The starting design is a nanobody modelled against the quinol monooxygenase YgiN from Bacillales, with its three CDR loops resting across the target's helices and strands.

Target sequence: MSKYSLLGKFTVQEGKRDTLTDILLKAAESMMNLDECQIYLVNISEVELNTVYVYEVWRDEEAHQASLTLEATQTLIKRAKPIITGMERICTLKTVGGKGV

Starting nanobody: EVQLVESGGGLVQPGGSLRLSCAASGRTDSIFAIGWFRQAPGQEREFVALILIYYGYTDYSDSAKGRFTISRDNAKNTVYLQMNSLKPEDTGVYFCAADLLGSEDYDYWGQGTQVTVSS

Backbone model:
Amino acid sequence: MSKYSLLGKFTVQEGKRDTLTDILLKAAESMMNLDECQIYLVNISEVELNTVYVYEVWRDEEAHQASLTLEATQTLIKRAKPIITGMERICTLKTVGGKGV
Amino acid sequence: EVQLVESGGGLVQPGGSLRLSCAASGRTDSIFAIGWFRQAPGQEREFVALILIYYGYTDYSDSAKGRFTISRDNAKNTVYLQMNSLKPEDTGVYFCAADLLGSEDYDYWGQGTQVTVSS
């Protein structure tokens, strides 16, 4: 019933935020074909100029873990890893309902 | 920069268990993955298991699957390798290594810890 959600923070090399955003938006496009992923949002801040936040909602944790084996996901990771300087999972959440889910 | 220190090796009988620890310090927020590798005398270093720190995803070599479990204690910046059902073939020096963000390969290695499985 409840869903598996997470908010991640990615710190990126100066001048590379648009590049990371483009990489992550391509990942979001690949998630459109994956029913297990209900929300995949790429967010930027007007204050934190070298960060990107990603909010994800998955059917369950197993579905999220399985997505990491997909070729599209591994391609995303390979492209993003060289330009990211930090990765932090801000929180992992149990989504109990709401608009859009 | 990152420093890695392994511990937990020792001598065990076949069928026994050991838990190895890899304590990370320094810029631990830059760690993409921690991997465990092992090397027997006269052999190439071989992959055993990995964990992607942000994602929690784990993967194992064929020889480790079903017997070994990699895990992490976020509060301690420590990655564990629980090794069960040990065989003489598992004997070797076990290294943890860090694959850092902004690089393409494992660049930081611990000193290694000896595991000996012998009756």

Numbering runs sequentially along each chain rather than by an antibody scheme. In CDR2, Tyr54 lies against the target's strands, while Tyr55 and Tyr57 meet target Leu68. CDR1's Phe32 leans on a helix at target Ile77 and Lys81. In CDR3, Asp99 pairs with that lysine and Leu101 covers target Ile84, Gly86 and Met87. All structures and binding changes here are computed predictions, unconfirmed by measurement. Each design is made from the best so far, called the baseline.

Q: How does Y54F alter the way the binder recognises the target?

A: Predicted recognition worsens. Tyr54 contacts target Gly8, Phe10, Met87, Glu88 and Arg89, with a backbone hydrogen bond to Arg89. Phenylalanine lacks only the hydroxyl, yet yields no reliable pose, suggesting that this group matters. Tyrosine stays.

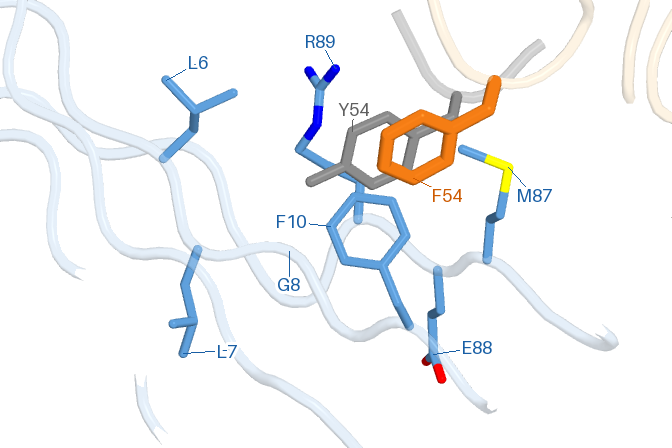
Y54F, with the old side chain gray, the new one orange, and target residues including Phe10, Met87 and Arg89 blue. Throughout, dashed lines are the polar contacts of just the one model drawn; a bond that most other predictions lack is treated as absent in the text.

Q: Is D29T affinity-enhancing, affinity-reducing or neutral?

A: Affinity-enhancing, by prediction. In CDR1, Asp29 only grazes target Gly86 and Met87, whereas Thr29 forms a backbone-to-backbone hydrogen bond with Met87. Threonine favors extended conformations, which may help the loop align with this strand. D29T joins the baseline.

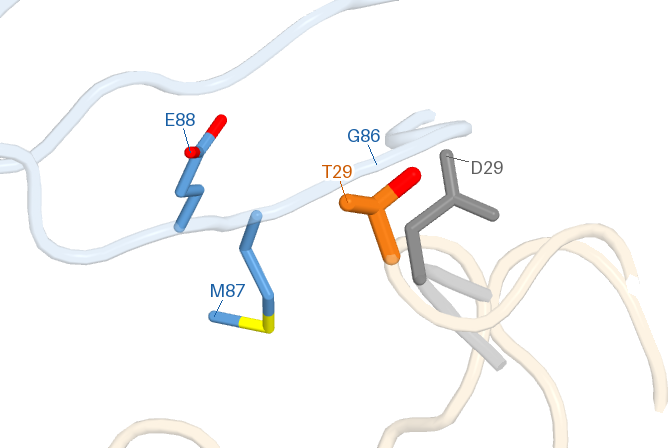
D29T beside target Gly86, Met87 and Glu88.

Q: What's Y54Q likely to do to binding?

A: Likely diminish it greatly. Glutamine can hydrogen-bond but has no ring to lay against target Gly8 and Phe10, which may explain why no convincing complex emerges.

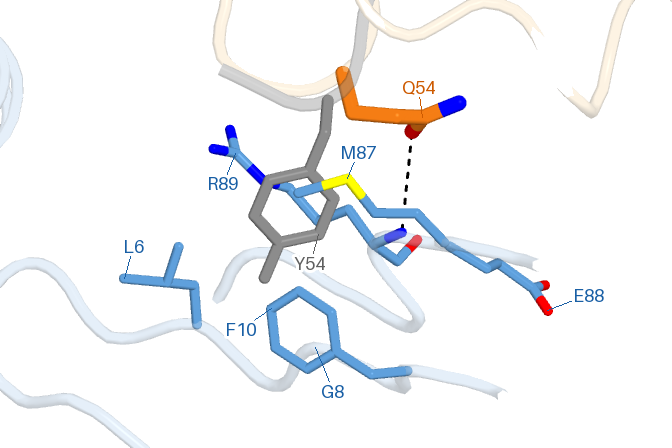
Y54Q beside target Gly8, Phe10 and Arg89.

Q: Does Y54R compromise binding?

A: Yes, predicted binding suffers severely, and the pose becomes uncertain. Arginine would replace the ring's packing with a flexible positive side chain beside target Arg89, a plausible source of repulsion.

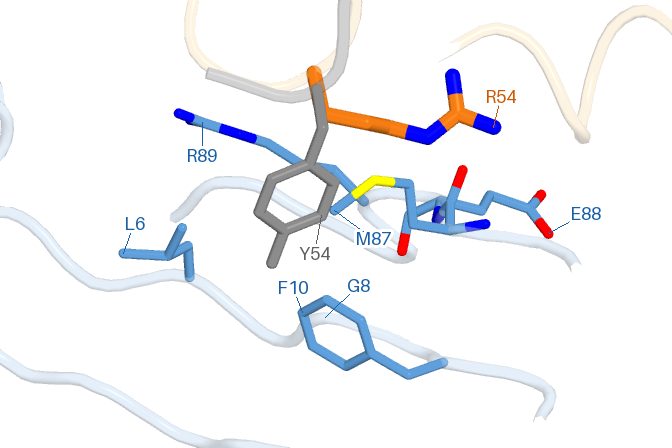
Y54R laid onto the earlier design's pose, near target Phe10, Glu88 and Arg89.

Q: How does Y54F compare with the baseline now that Thr29 is present?

A: It probably underperforms by a wide margin, again without a dependable pose. Thr29's bond to the target strand apparently cannot make up for the missing hydroxyl.

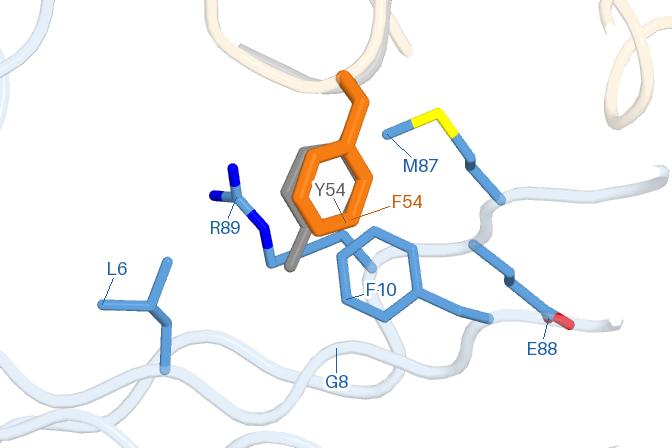
Y54F near target Gly8, Phe10 and Arg89.

Q: How do F32D and Y55V together alter recognition?

A: Predicted recognition worsens sharply, and the binder cannot be placed reliably. In the baseline, Phe32 touches target Ile77 and Lys81, and Tyr55 touches target Leu68, Ile77 and Met87. Removing both rings probably uncovers this largely hydrophobic patch, though neither mutation can be blamed alone.

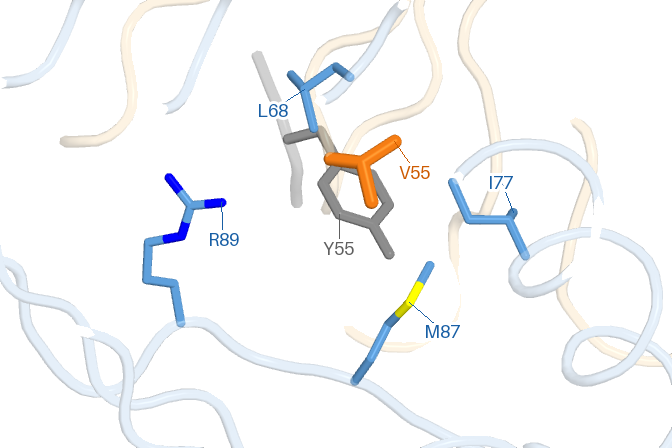
Y55V near target Leu68, Ile77 and Met87.

Q: How would you classify the affinity effect of F32G with Y55D?

A: Strongly affinity-reducing in the prediction, with no trustworthy pose. Glycine offers no side chain to target Ile77, and aspartate would bring charge among nonpolar residues. Either could be costly.

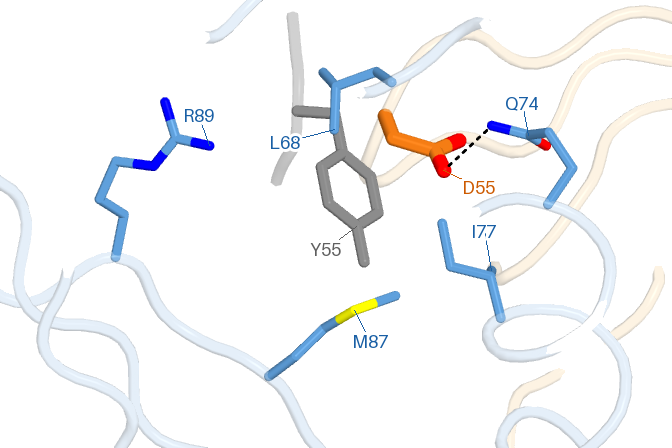
Y55D near target Leu68, Gln74, Ile77 and Met87.

Q: What's G102F likely to do to binding?

A: Likely diminish it. CDR3's Gly102 makes main-chain hydrogen bonds with target Lys81 and Ile84. Phenylalanine adds packing on target Gln13 and Pro82 but loses the Ile84 bond, so glycine's flexibility may be worth more than the extra surface.

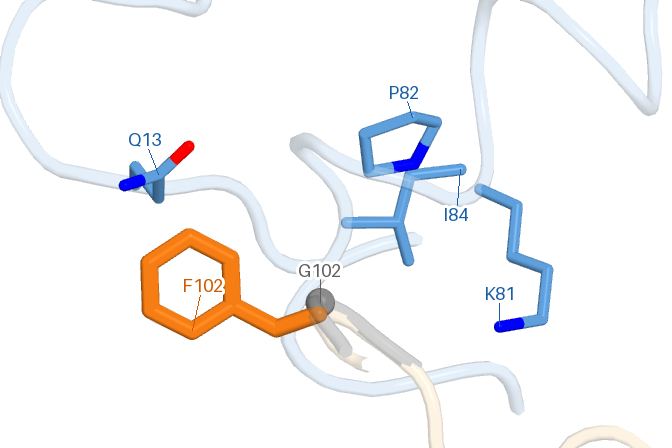
G102F among target Gln13, Lys81, Pro82 and Ile84.

Q: Do Y55M and G56Q compromise binding?

A: Yes, heavily, according to the model, which finds no credible pose. Baseline Tyr55 has a backbone hydrogen bond to target Gln65, which the binder's Gly56 just brushes. Losing the ring or restricting the neighboring backbone could each unsettle CDR2.

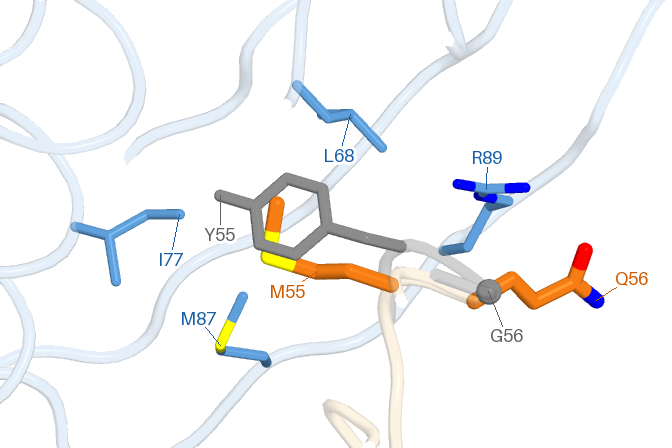
Y55M and G56Q with target Leu68, Ile77 and Met87.

Q: How does Y55H with L100I compare with the baseline?

A: It probably falls far short. Histidine is smaller and more polar than the tyrosine lying on target Leu68 and Ile77. Isoleucine branches near the main chain, where the binder's Leu100 hydrogen-bonds to target Lys81. The pose is uncertain, and the two effects cannot be separated.

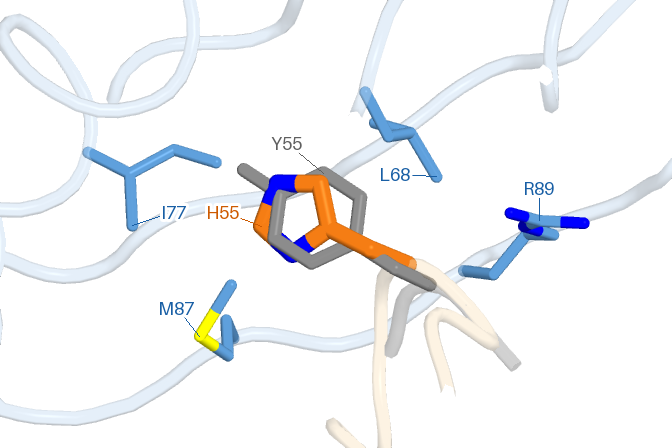
Y55H near target Leu68, Ile77 and Met87.

Q: How does Y55W alter recognition?

A: Predicted recognition improves. Tryptophan keeps the contacts with target Leu68, Ile77 and Met87 and also reaches Phe10, with a backbone hydrogen bond to Arg89 replacing that to Gln65. The larger ring seems to fill this hydrophobic patch better.

Nearby, binder Phe32 gains contact with target Met87, binder Leu52 meets target Ile77, and binder Gly56 picks up the Gln65 bond. CDR3's Leu100, Gly102 and Ser103 lose backbone hydrogen bonds to target Lys81. Y55W joins D29T in the baseline.

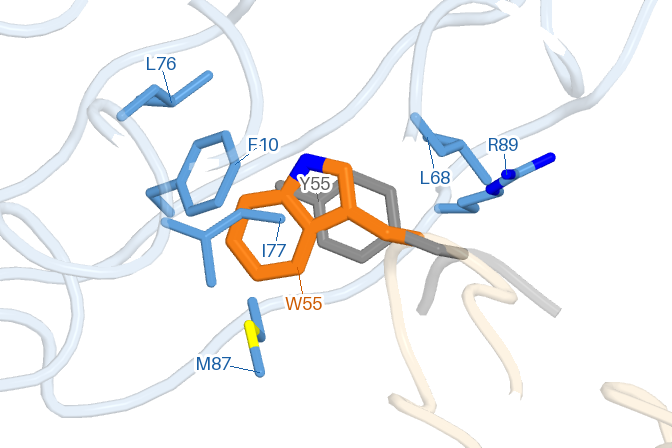
Y55W among target Phe10, Leu68, Ile77 and Met87.

Q: Is Y54V affinity-enhancing, affinity-reducing or neutral?

A: It is predicted to be strongly affinity-reducing, and no reliable pose results. Short, branched valine probably cannot span the target's strands from Phe10 to Arg89 as tyrosine does.

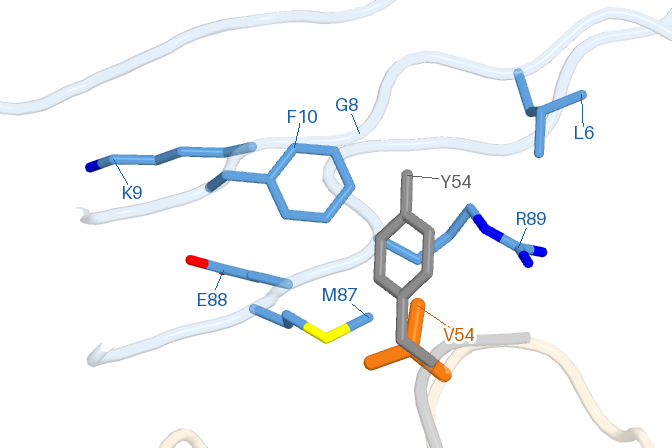
Y54V beside target Gly8, Phe10 and Arg89.

Q: What's W55F likely to do to binding?

A: Likely diminish it. Phenylalanine still touches target Leu68, Ile77 and Met87 but gives up Phe10 and the Arg89 hydrogen bond. Like tyrosine, it appears to lack tryptophan's reach.

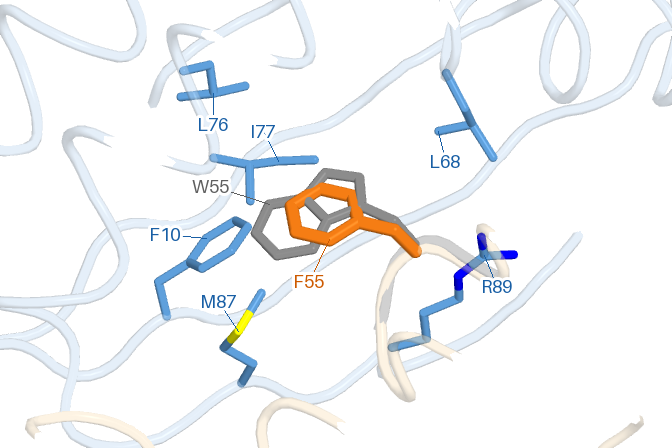
W55F among target Phe10, Leu68, Ile77 and Met87.

Q: Does F32M compromise binding?

A: Yes, the expected loss is large. Methionine touches the same target residues, Ile77, Lys81 and Met87. Binder Gly56 loses its bond to target Gln65, while CDR3 gains contacts with Lys81. These shifts do not readily explain so large a drop, though a rigid, flat ring may fit better.

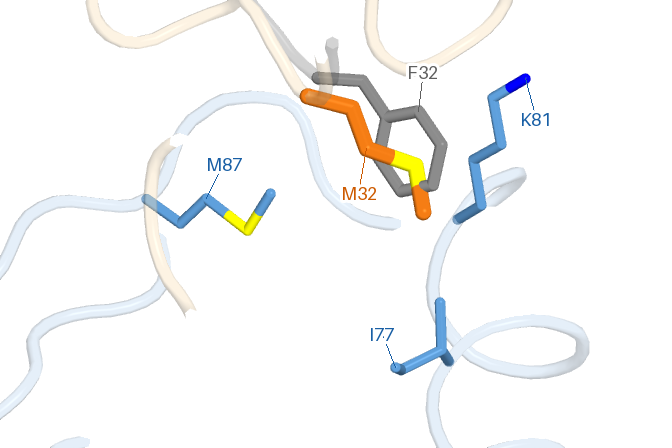
F32M against target Ile77, Lys81 and Met87.

Q: How does Y57I with D99E compare with the baseline?

A: It probably outperforms it. Ile57 keeps the hydrophobic contact with target Leu68, and the longer Glu99 keeps the salt bridge to target Lys81. Binder Tyr54 gains a hydrogen bond to target Arg89 as Trp55 loses its own, and binder Phe32 and Leu52 let go of target Met87 and Ile77, respectively. The interface may settle more favorably, but neither mutation can be credited alone. Both enter the baseline.

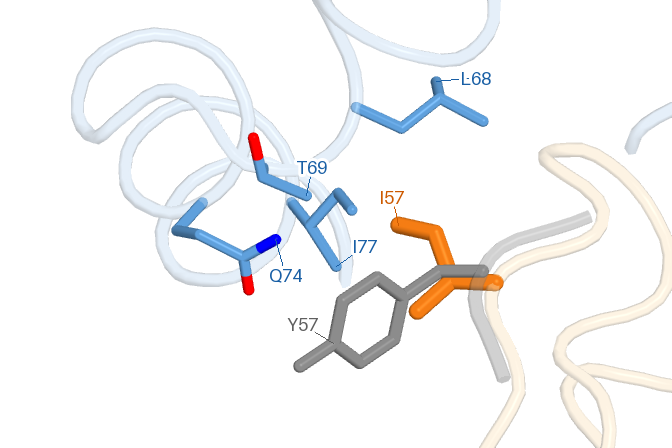
Y57I near target Leu68, Thr69, Gln74 and Ile77.

Q: How does L101I alter recognition?

A: Predicted recognition worsens. Both isomers lie along target Ile84, Thr85, Gly86 and Met87, and binder Phe32 even regains Met87, so the contacts leave the result unexplained. Leucine's shape may suit this strand better.

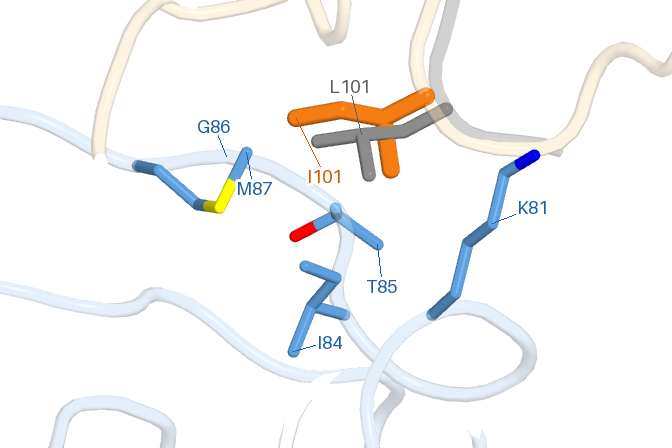
L101I along target Ile84, Thr85, Gly86 and Met87.

Q: How would you classify the affinity effect of Y54T?

A: Strongly affinity-reducing, by computation, with no convincing pose. Threonine has a hydroxyl but is probably too short to reproduce tyrosine's packing and hydrogen bonding at target Arg89.

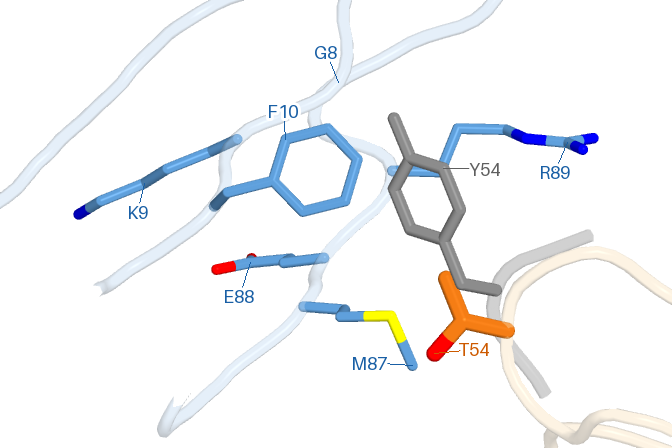
Y54T beside target Gly8, Phe10 and Arg89.

Q: What are T29I and I57M likely to do to binding?

A: Likely diminish it. Ile29 keeps the main-chain bond with target Met87 and adds contact with Glu88, while Met57 still meets target Leu68. Binder Leu52 regains target Ile77, but Tyr54 loses its added hydrogen bond to target Arg89. That loss may outweigh the new packing, whichever mutation causes it. The baseline stands.

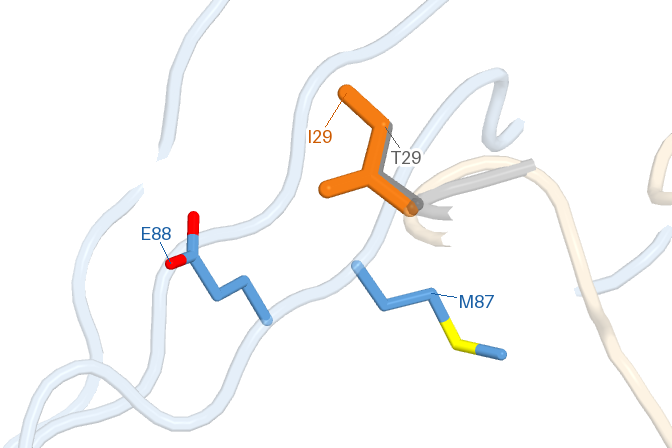
T29I beside target Met87 and Glu88.

The best design overall carries D29T, Y55W, Y57I and D99E. It is predicted to bind far better than the start, with a confidently modelled interface.

Final nanobody: EVQLVESGGGLVQPGGSLRLSCAASGRTTSIFAIGWFRQAPGQEREFVALILIYWGITDYSDSAKGRFTISRDNAKNTVYLQMNSLKPEDTGVYFCAAELLGSEDYDYWGQGTQVTVSS

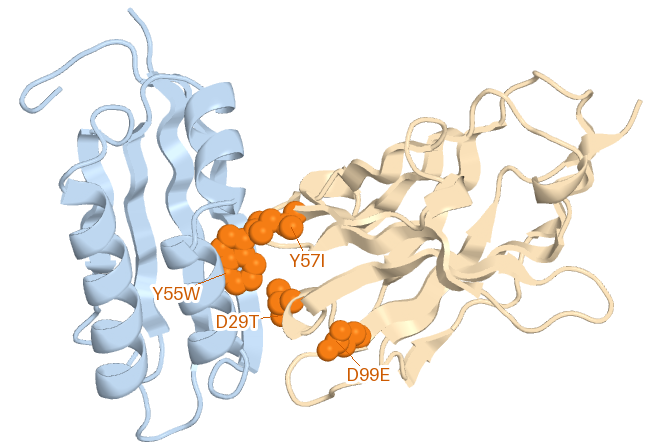
The final complex, with the target pale blue, the binder pale orange, and side chains that differ from the start as orange spheres.

Against this target, the predictions favor a binder with an aromatic core. Position 54 wants tyrosine, offering both ring and hydroxyl to the target strands around Phe10 and Arg89. Position 55 does best with tryptophan, which spans target Phe10, Leu68, Ile77 and Met87, and position 32 prefers phenylalanine against target Ile77 and Lys81.

Around that core, they favor threonine at 29 for backbone pairing with target Met87, leucine at 101 along the same strand, and glycine over a bulky ring at 102. Isoleucine at 57 on target Leu68 and glutamate at 99 opposite target Lys81 are favored as a pair. The predictions argue against shrinking the core rings or replacing them with charged groups, and against assuming that a similar side chain or an extra contact makes a better fit.